User: The target is the DUF2498 domain-containing protein from Tatumella.

Target sequence: MTTSPEALDATSLITLANQKLQQHQDYFSGMQISAVRQQGSLLIFSGPWFADSHGMPTRQSTLAFNMFKFLTVELSSQYCLKE

Starting minibinder: SEEERRKEIERAIEKIFEKLRKELEKENPDEKAIVKILREFWELGIILSKEEEEEALKLYREFVEEEKKKKHDPKIYAILEKFLEFLEELFNQ

The two are predicted to dock like this:
């Protein structure tokens, strides 16, 4: 079944994304979605990337990447951003 | 379309590399500026398909190999190589 994505406002999308994030097996304290934007058909979520003091990525940056990509993949097919 | 998306992604990757080259060509490249540009690569990766991740990794690996043929501060090489190791882990290489 292929239906058009349901349009949700940013607050609703962020709430939903954070709920899914907290249920992810790789979730850790400090992971949080704070913003969302639409780029084409994709919802892109923003949050911390957990770099070290020199700005280089850490293991937590890998976990954040995987979780943010999971959210984009999962939610973009179902929802789009309403103004 | 898929072709327009592909071209947009390729342009984004090339723009990141142009920013990196421009900084690296300076007499004293700024390590913080380099790291900031590399974060753009991490952010771009979030929207890439698996095929696009493999292409991006291949291109970054080639970029690092080209930069290793030039004279740079050892810290610069370390930054570029550490990010390569990170991308290889991130994109399942």
């Amino acid at each position: 079944m292929t239906t058009s994505p349901e349009a949700l406002d940013a607050t609703s999308l962020i709430t939903l994304a954070n709920q899914k994030l907290q249920q992810h097996q790789d979730y850790f304290s400090g992971m949080q979605i704070s913003a969302v934007r639409q780029q084409g058909s994709l919802l892109i979520f923003s949050g911390p990337w957990f770099a070290d003091s020199h700005g280089m990525p850490t293991r937590q940056s890998t976990l954040a990447f995987n979780m943010f990509k999971f959210l984009t993949v999962e939610l973009s097919s179902q929802y789009c951003l309403k103004e | 379309s898929e072709e327009e998306r592909r071209k947009e992604i390729e342009r984004a990757i090339e723009k990141i590399f142009e920013k990196l080259r421009k900084e690296l060509e300076k007499e004293n490249p700024d390590e913080k500026a380099i790291v900031k540009i590399l974060r753009e690569f991490w952010e771009l990766g979030i929207i890439l398909s698996k095929e696009e991740e493999e292409e991006a990794l291949k291109l970054y690996r080639e970029f690092v190999e080209e930069e290793k043929k030039k004279k740079h501060d050892p810290k610069i090489y370390a930054i570029l190589e550490k990010f390569l190791e990170f991308l290889e882990e991130l994109f399942n290489q």

Model: All structures and binding effects discussed here are inferred by computation, not measured.

User: To decide which designs to keep, should we expect L48A/F83P/L90R to bind the target worse than the starting design?

Model: Yes, it is predicted to bind far worse. Originally, the binder's L48 backbone hydrogen-bonds to target K69, F83 rests on target P57, and L90 covers target T62 and F65. The mutant cannot be placed reliably. Proline may disrupt helix 4, and arginine brings charge to a hydrophobic contact, but their effects cannot be separated.

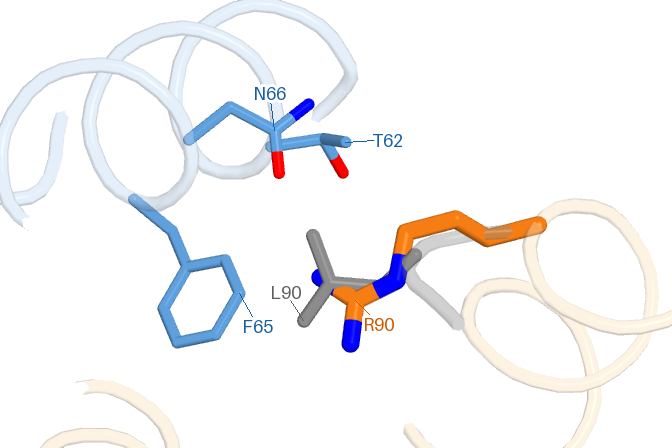
L90R beside target T62, F65 and N66, with the old side chain gray, the new one orange and target residues blue. The close-ups each come from a single predicted structure, whose polar contacts are dashed; the description keeps to bonds found in a majority of the models.

User: Tell me whether G45E/I46Q affects binding.

Model: It seems to: predicted binding weakens sharply. In the starting binder's helix 2, the G45 backbone hydrogen-bonds to target K69, while I46 nestles against target F65, F68 and K69. No dependable complex emerges after mutation, perhaps because polar side chains suit this aromatic patch poorly.

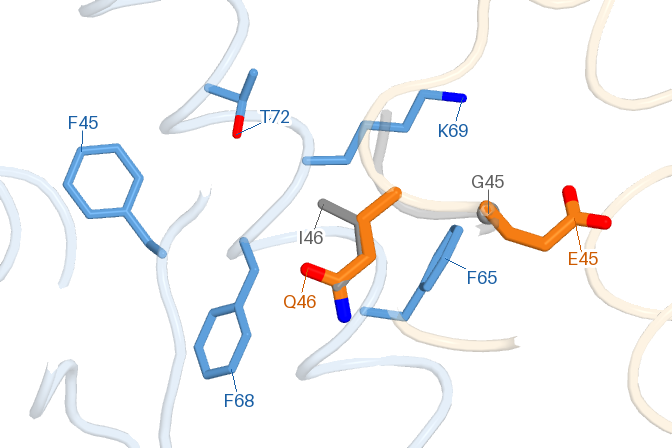
G45E/I46Q with target F45, F65, F68, K69 and T72.

User: Classify V35Q/I47L as affinity-enhancing, affinity-reducing or neutral.

Model: Affinity-enhancing, as modelled. In helix 2, binder V35 touches only target G55, whereas the longer, polar glutamine also reaches target M56 and hydrogen-bonds to the backbone of target H54. Binder L47 keeps isoleucine's contact with target I44 but loses target L42. The hydrogen bond is a plausible source of the gain, though neither mutation is tested alone. This design becomes the running best.

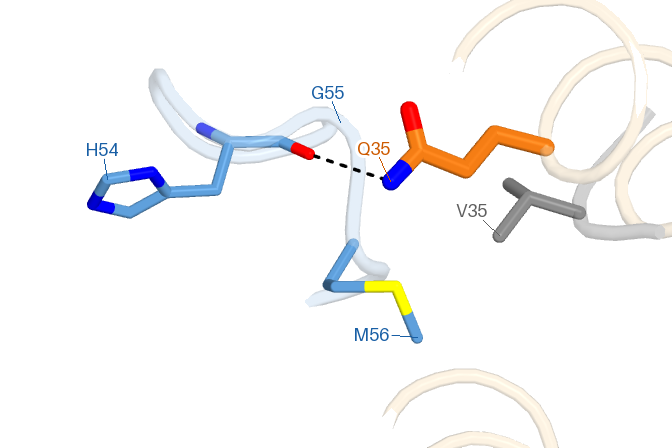
V35Q with target H54, G55 and M56.

User: Should adding I46L/I79M make it bind worse than the running best?

Model: Yes, it is expected to bind worse. Binder L46 stays on target F65 and F68 but trades target K69 for S46. In helix 4, M79 only grazes target M56, which isoleucine sits against. Binder Q35 also loses M56, and new contacts from binder K82 to M56 and binder L47 to target Q39 apparently do not compensate.

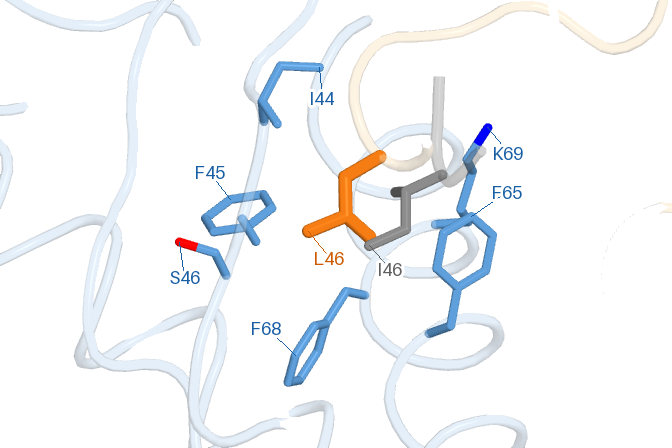
I46L with target I44, S46, F65, F68 and K69.

User: Does R39Y/W42N/I46V affect how the binder binds?

Model: It appears to: computed binding is much weaker, with no trustworthy placement. In the running best, R39 lies on target W49 and hydrogen-bonds to the target's G47 backbone. Binder W42 fits among target W49, A64, F65 and F68 and bonds to the target's S61 backbone. Asparagine probably cannot fill that space, and valine shortens binder I46 on the same aromatic patch.

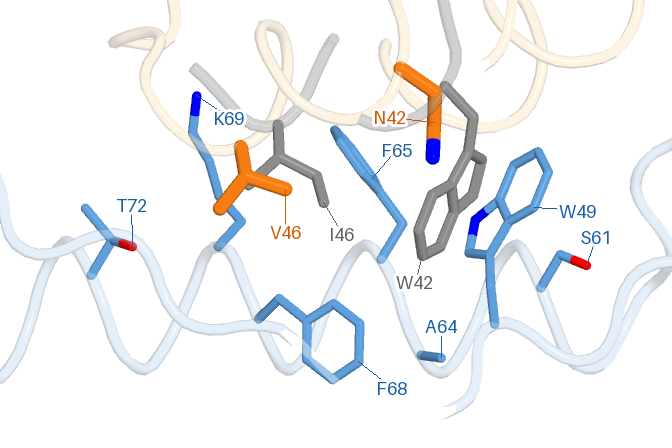
W42N/I46V with target W49, S61, A64, F65, F68 and K69.

User: How would you classify the affinity effect of W42L/I46F/E53W?

Model: Strongly affinity-reducing, by prediction, and the bound arrangement is uncertain. Binder positions 42 and 46 stay hydrophobic but change size, so shape may matter against target F65 and F68. However, E53W in helix 3 also removes the charge that forms a salt bridge with target K69.

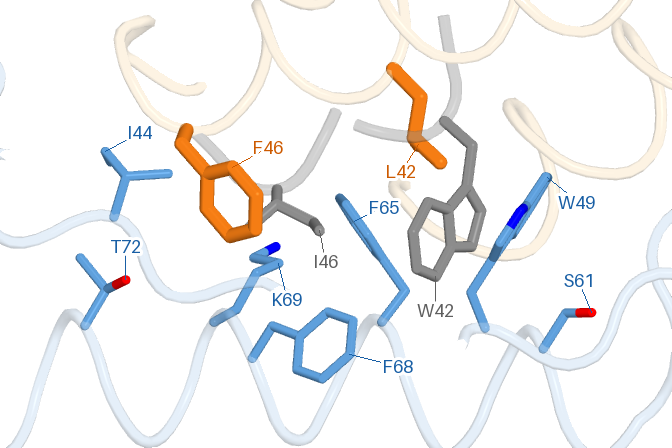
W42L/I46F with target I44, W49, F65, F68 and K69.

User: Should R39Y/F83W/F86W bind worse than the running best?

Model: Yes, far worse in the prediction. Binder Y39 keeps target W49 but loses the bond to the target's G47 backbone. In helix 4, W83 spreads from target P57 onto W49 and M56, while W86 retains target P57 and S61 and adds a hydrogen bond to T62. Binder E43 gains a salt bridge with target R37, and binder K82 replaces I79 on target M56. These contacts do not explain so large a drop.

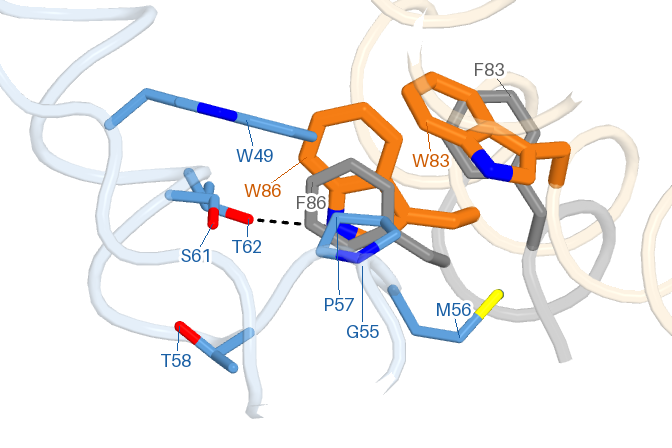
F83W/F86W with target W49, M56, P57, S61 and T62.

User: Tell me whether F83D/F86L changes binding.

Model: It seems to: modelled binding weakens. Binder D83 merely brushes target M56 and P57, giving up phenylalanine's packing on the proline. Binder L86 keeps target P57 but exchanges S61 for T58, R59 and T62. The interface appears to shift: binder W42 leaves target W49 and gains packing on P57, S61 and T62, while binder Q35 and R39 lose their hydrogen bonds to the target backbone.

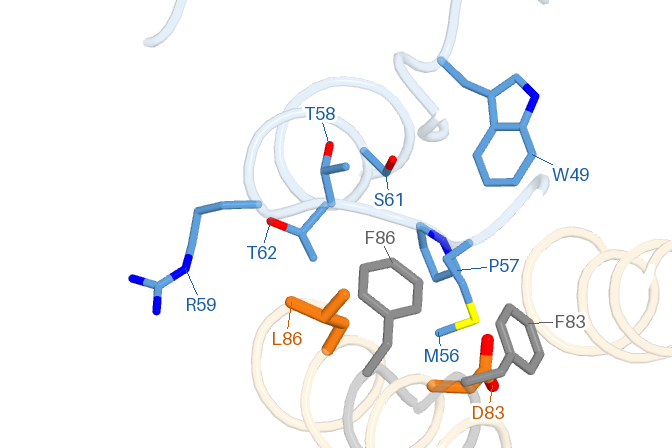
F83D/F86L with target M56, P57, T58, R59, S61 and T62.

User: Is Q35V/L47I/L59I affinity-enhancing, affinity-reducing or neutral?

Model: It is predicted to be affinity-reducing. Restoring binder V35 gives up target M56 and the hydrogen bond to target H54, while binder I47 recovers target L42 and binder K82 settles on M56. Binder position 59, in helix 3, has no lasting target contact either way, so the reversions are the likelier cause.

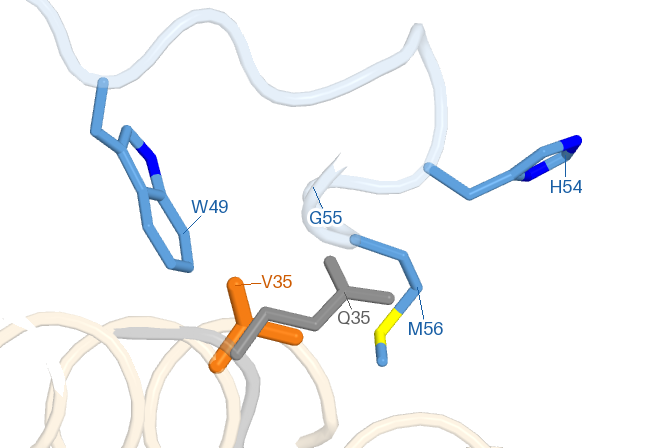
Q35V with target W49, H54, G55 and M56.

User: Would G45I/L48Y/L90V bind worse than the running best?

Model: Yes, it is computed to bind much worse, and no convincing complex forms. Binder G45 and the loop residue L48 both hold target K69 through their backbones, an approach that bulky side chains might obstruct. Valine may also be too short to replace binder L90 on target T62 and F65.

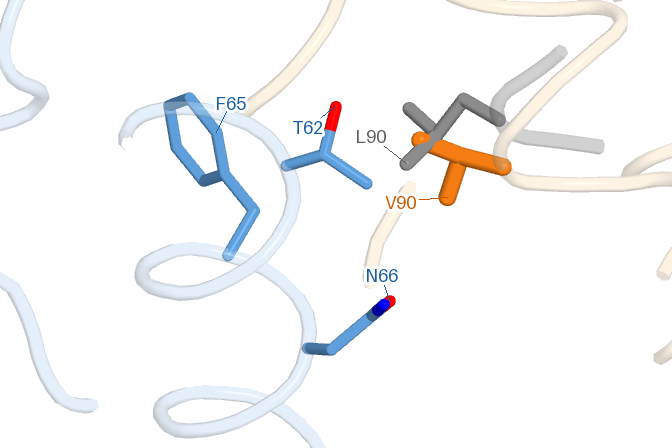
L90V with target T62, F65 and N66.

User: Does G45Y/I79L/F91Y make a difference to binding?

Model: Apparently so: predicted binding falls steeply, leaving the binder's position unresolved. The mutations reshape binder I79, which meets target M56, and add a hydroxyl to binder F91, which meets target F65. A large residue at binder position 45, next to target K69, is again a suspect.

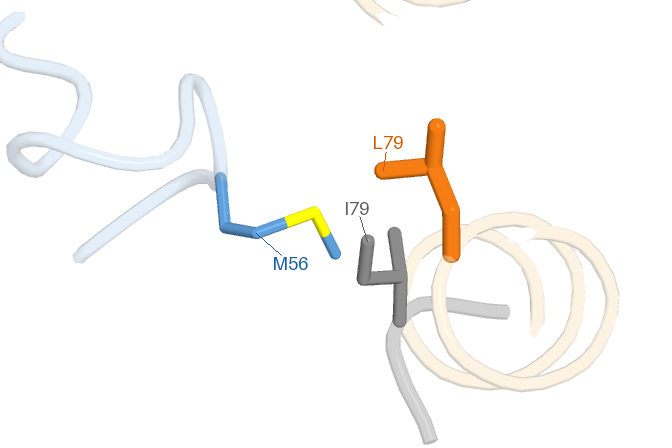
I79L with target M56.

User: Classify Q35Y/R39F by its effect on affinity.

Model: Strongly affinity-reducing, as computed, with no reliable binding geometry. Binder Q35 and R39 hydrogen-bond to the target backbone at H54 and G47, respectively. Rigid aromatic rings probably cannot reproduce the way these flexible, polar side chains reach the target loop.

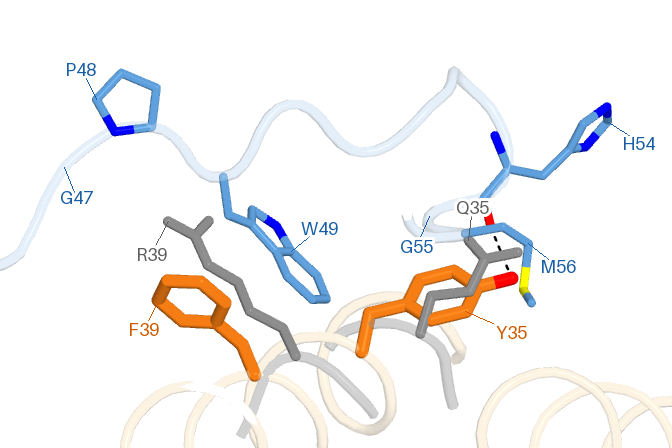
Q35Y/R39F with target G47, W49, H54, G55 and M56.

User: Should we expect E53Y/F91W to bind worse than the running best?

Model: Yes, predicted binding is far worse. Binder Y53 leans on target F65 instead of forming glutamate's salt bridge with target K69. Binder W91 stays on F65, and binder F83 gains target W49. The added aromatic contact may be a poor substitute for the charge pair, although the bulkier W91 could contribute.

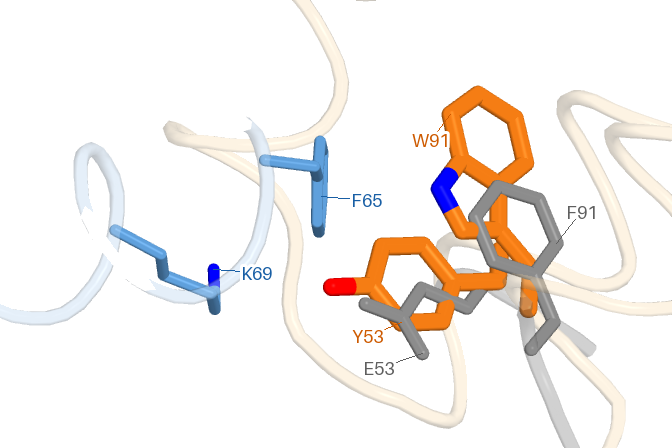
E53Y/F91W with target F65 and K69.

User: Tell me whether I46V/K82A/L90Q affects binding.

Model: It seems to: expected binding weakens greatly, and the binder finds no clear placement. Binder K82 only skims target M56, but binder I46 and L90 both press on target F65. Shrinking one and making the other polar plausibly leaves that ring poorly covered.

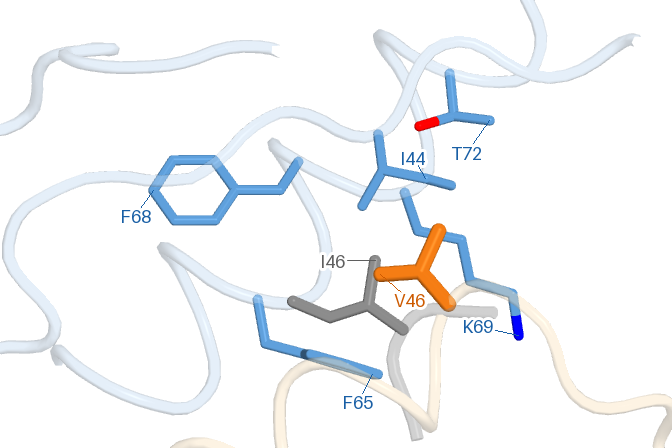
I46V with target I44, F65, F68, K69 and T72.

User: Is Q35M/G45L enhancing, reducing or neutral for affinity?

Model: Strongly reducing, according to the prediction, which yields no credible complex. Methionine lacks the amide that binder Q35 uses to bond to target H54, and leucine at binder position 45 may crowd the approach to target K69. Either could be responsible.

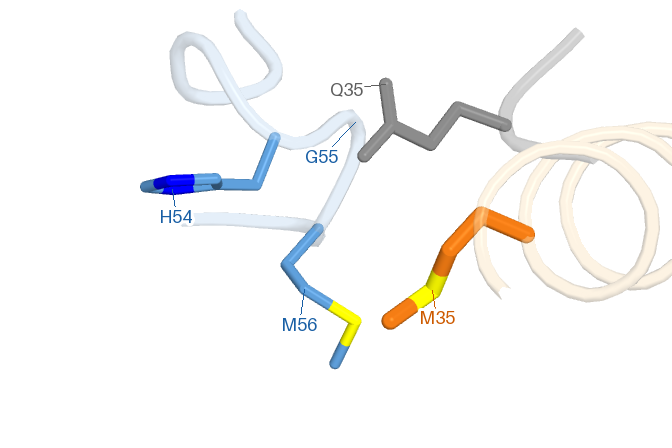
Q35M with target H54, G55 and M56.

User: Should R39K/G45A/L47G bind worse than the running best?

Model: No, it is predicted to bind better. Binder K39 stays on target W49, though without arginine's bond to the target backbone. Binder A45 keeps the backbone bond to target K69 and adds contact with target F65, suggesting that a methyl group fits where larger groups may not.

Binder G47 largely relinquishes leucine's contact with target I44, but binder I46 now reaches target I44 and S46. Binder E43 gains a backbone hydrogen bond to target R37, while binder F91 loses target F65. Helix 2 may be seating more snugly, though no single mutation can take the credit. All three carry forward into the new running best.

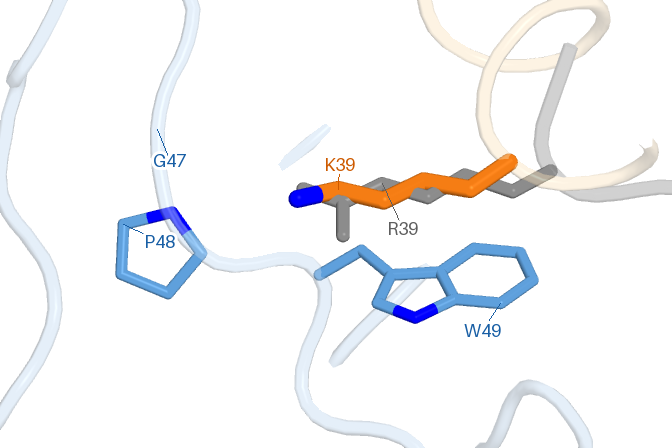
R39K with target G47, P48 and W49.

User: Does adding I46L/F86Y affect binding?

Model: It doesn't appear to: predicted binding is about the same, so the running best stands. Binder L46 keeps target S46, F65 and F68 but loses I44 and K69. Binder Y86 keeps target P57 and trades S61 for hydrogen bonding with T62, and the binder's G47 backbone bonds to target Q39. Meanwhile, binder W42 loses target A64 and its bond to S61, and binder I79 leaves target M56. The gains and losses may cancel.

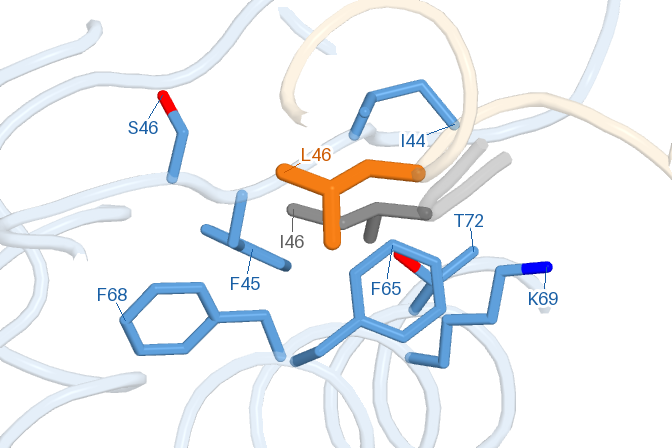
I46L with target I44, S46, F65, F68, K69 and T72.

User: Which design is best overall?

Model: The one carrying V35Q/R39K/G45A/I47G relative to the start. It is predicted to bind far better than the starting design, with a confidently modelled interface.

Its sequence: SEEERRKEIERAIEKIFEKLRKELEKENPDEKAIQKILKEFWELAIGLSKEEEEEALKLYREFVEEEKKKKHDPKIYAILEKFLEFLEELFNQ

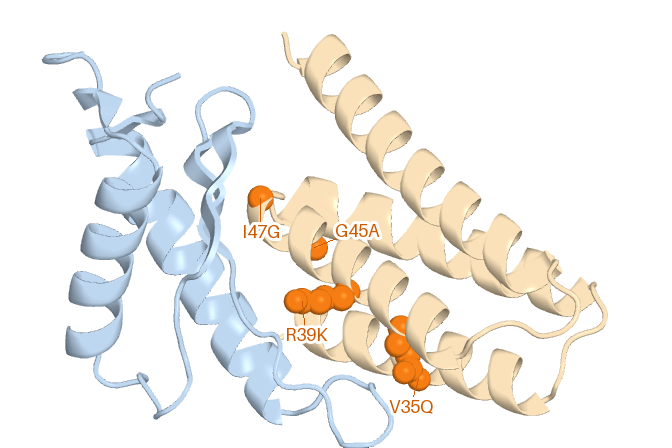
The whole final complex, with the target pale blue, the binder pale orange and side chains that differ from the start as orange spheres.

User: What does this target want from a binder?

Model: The predictions favor a hydrophobic center, with binder W42 and I46 against target F65 and F68, and a small alanine at binder position 45. Helix 4 extends that surface, placing I79, F83, F86 and L90 along target M56, P57, S61, T62 and F65.

Around it, they favor glutamate at binder position 53 and backbone hydrogen bonds to hold target K69, glutamine at 35 to reach the target's H54 backbone, and lysine or arginine at 39 to lie on target W49. Binder position 47 can do without a side chain, at least alongside K39 and A45.

They disfavor designs that replace W42 or E53, or put residues larger than alanine at 45, aromatics at 39, or shorter or polar residues at 46 and 90. Because the mutations come in groups, these preferences are inferences, and extra bulk or extra contacts alone do not ensure better predicted binding.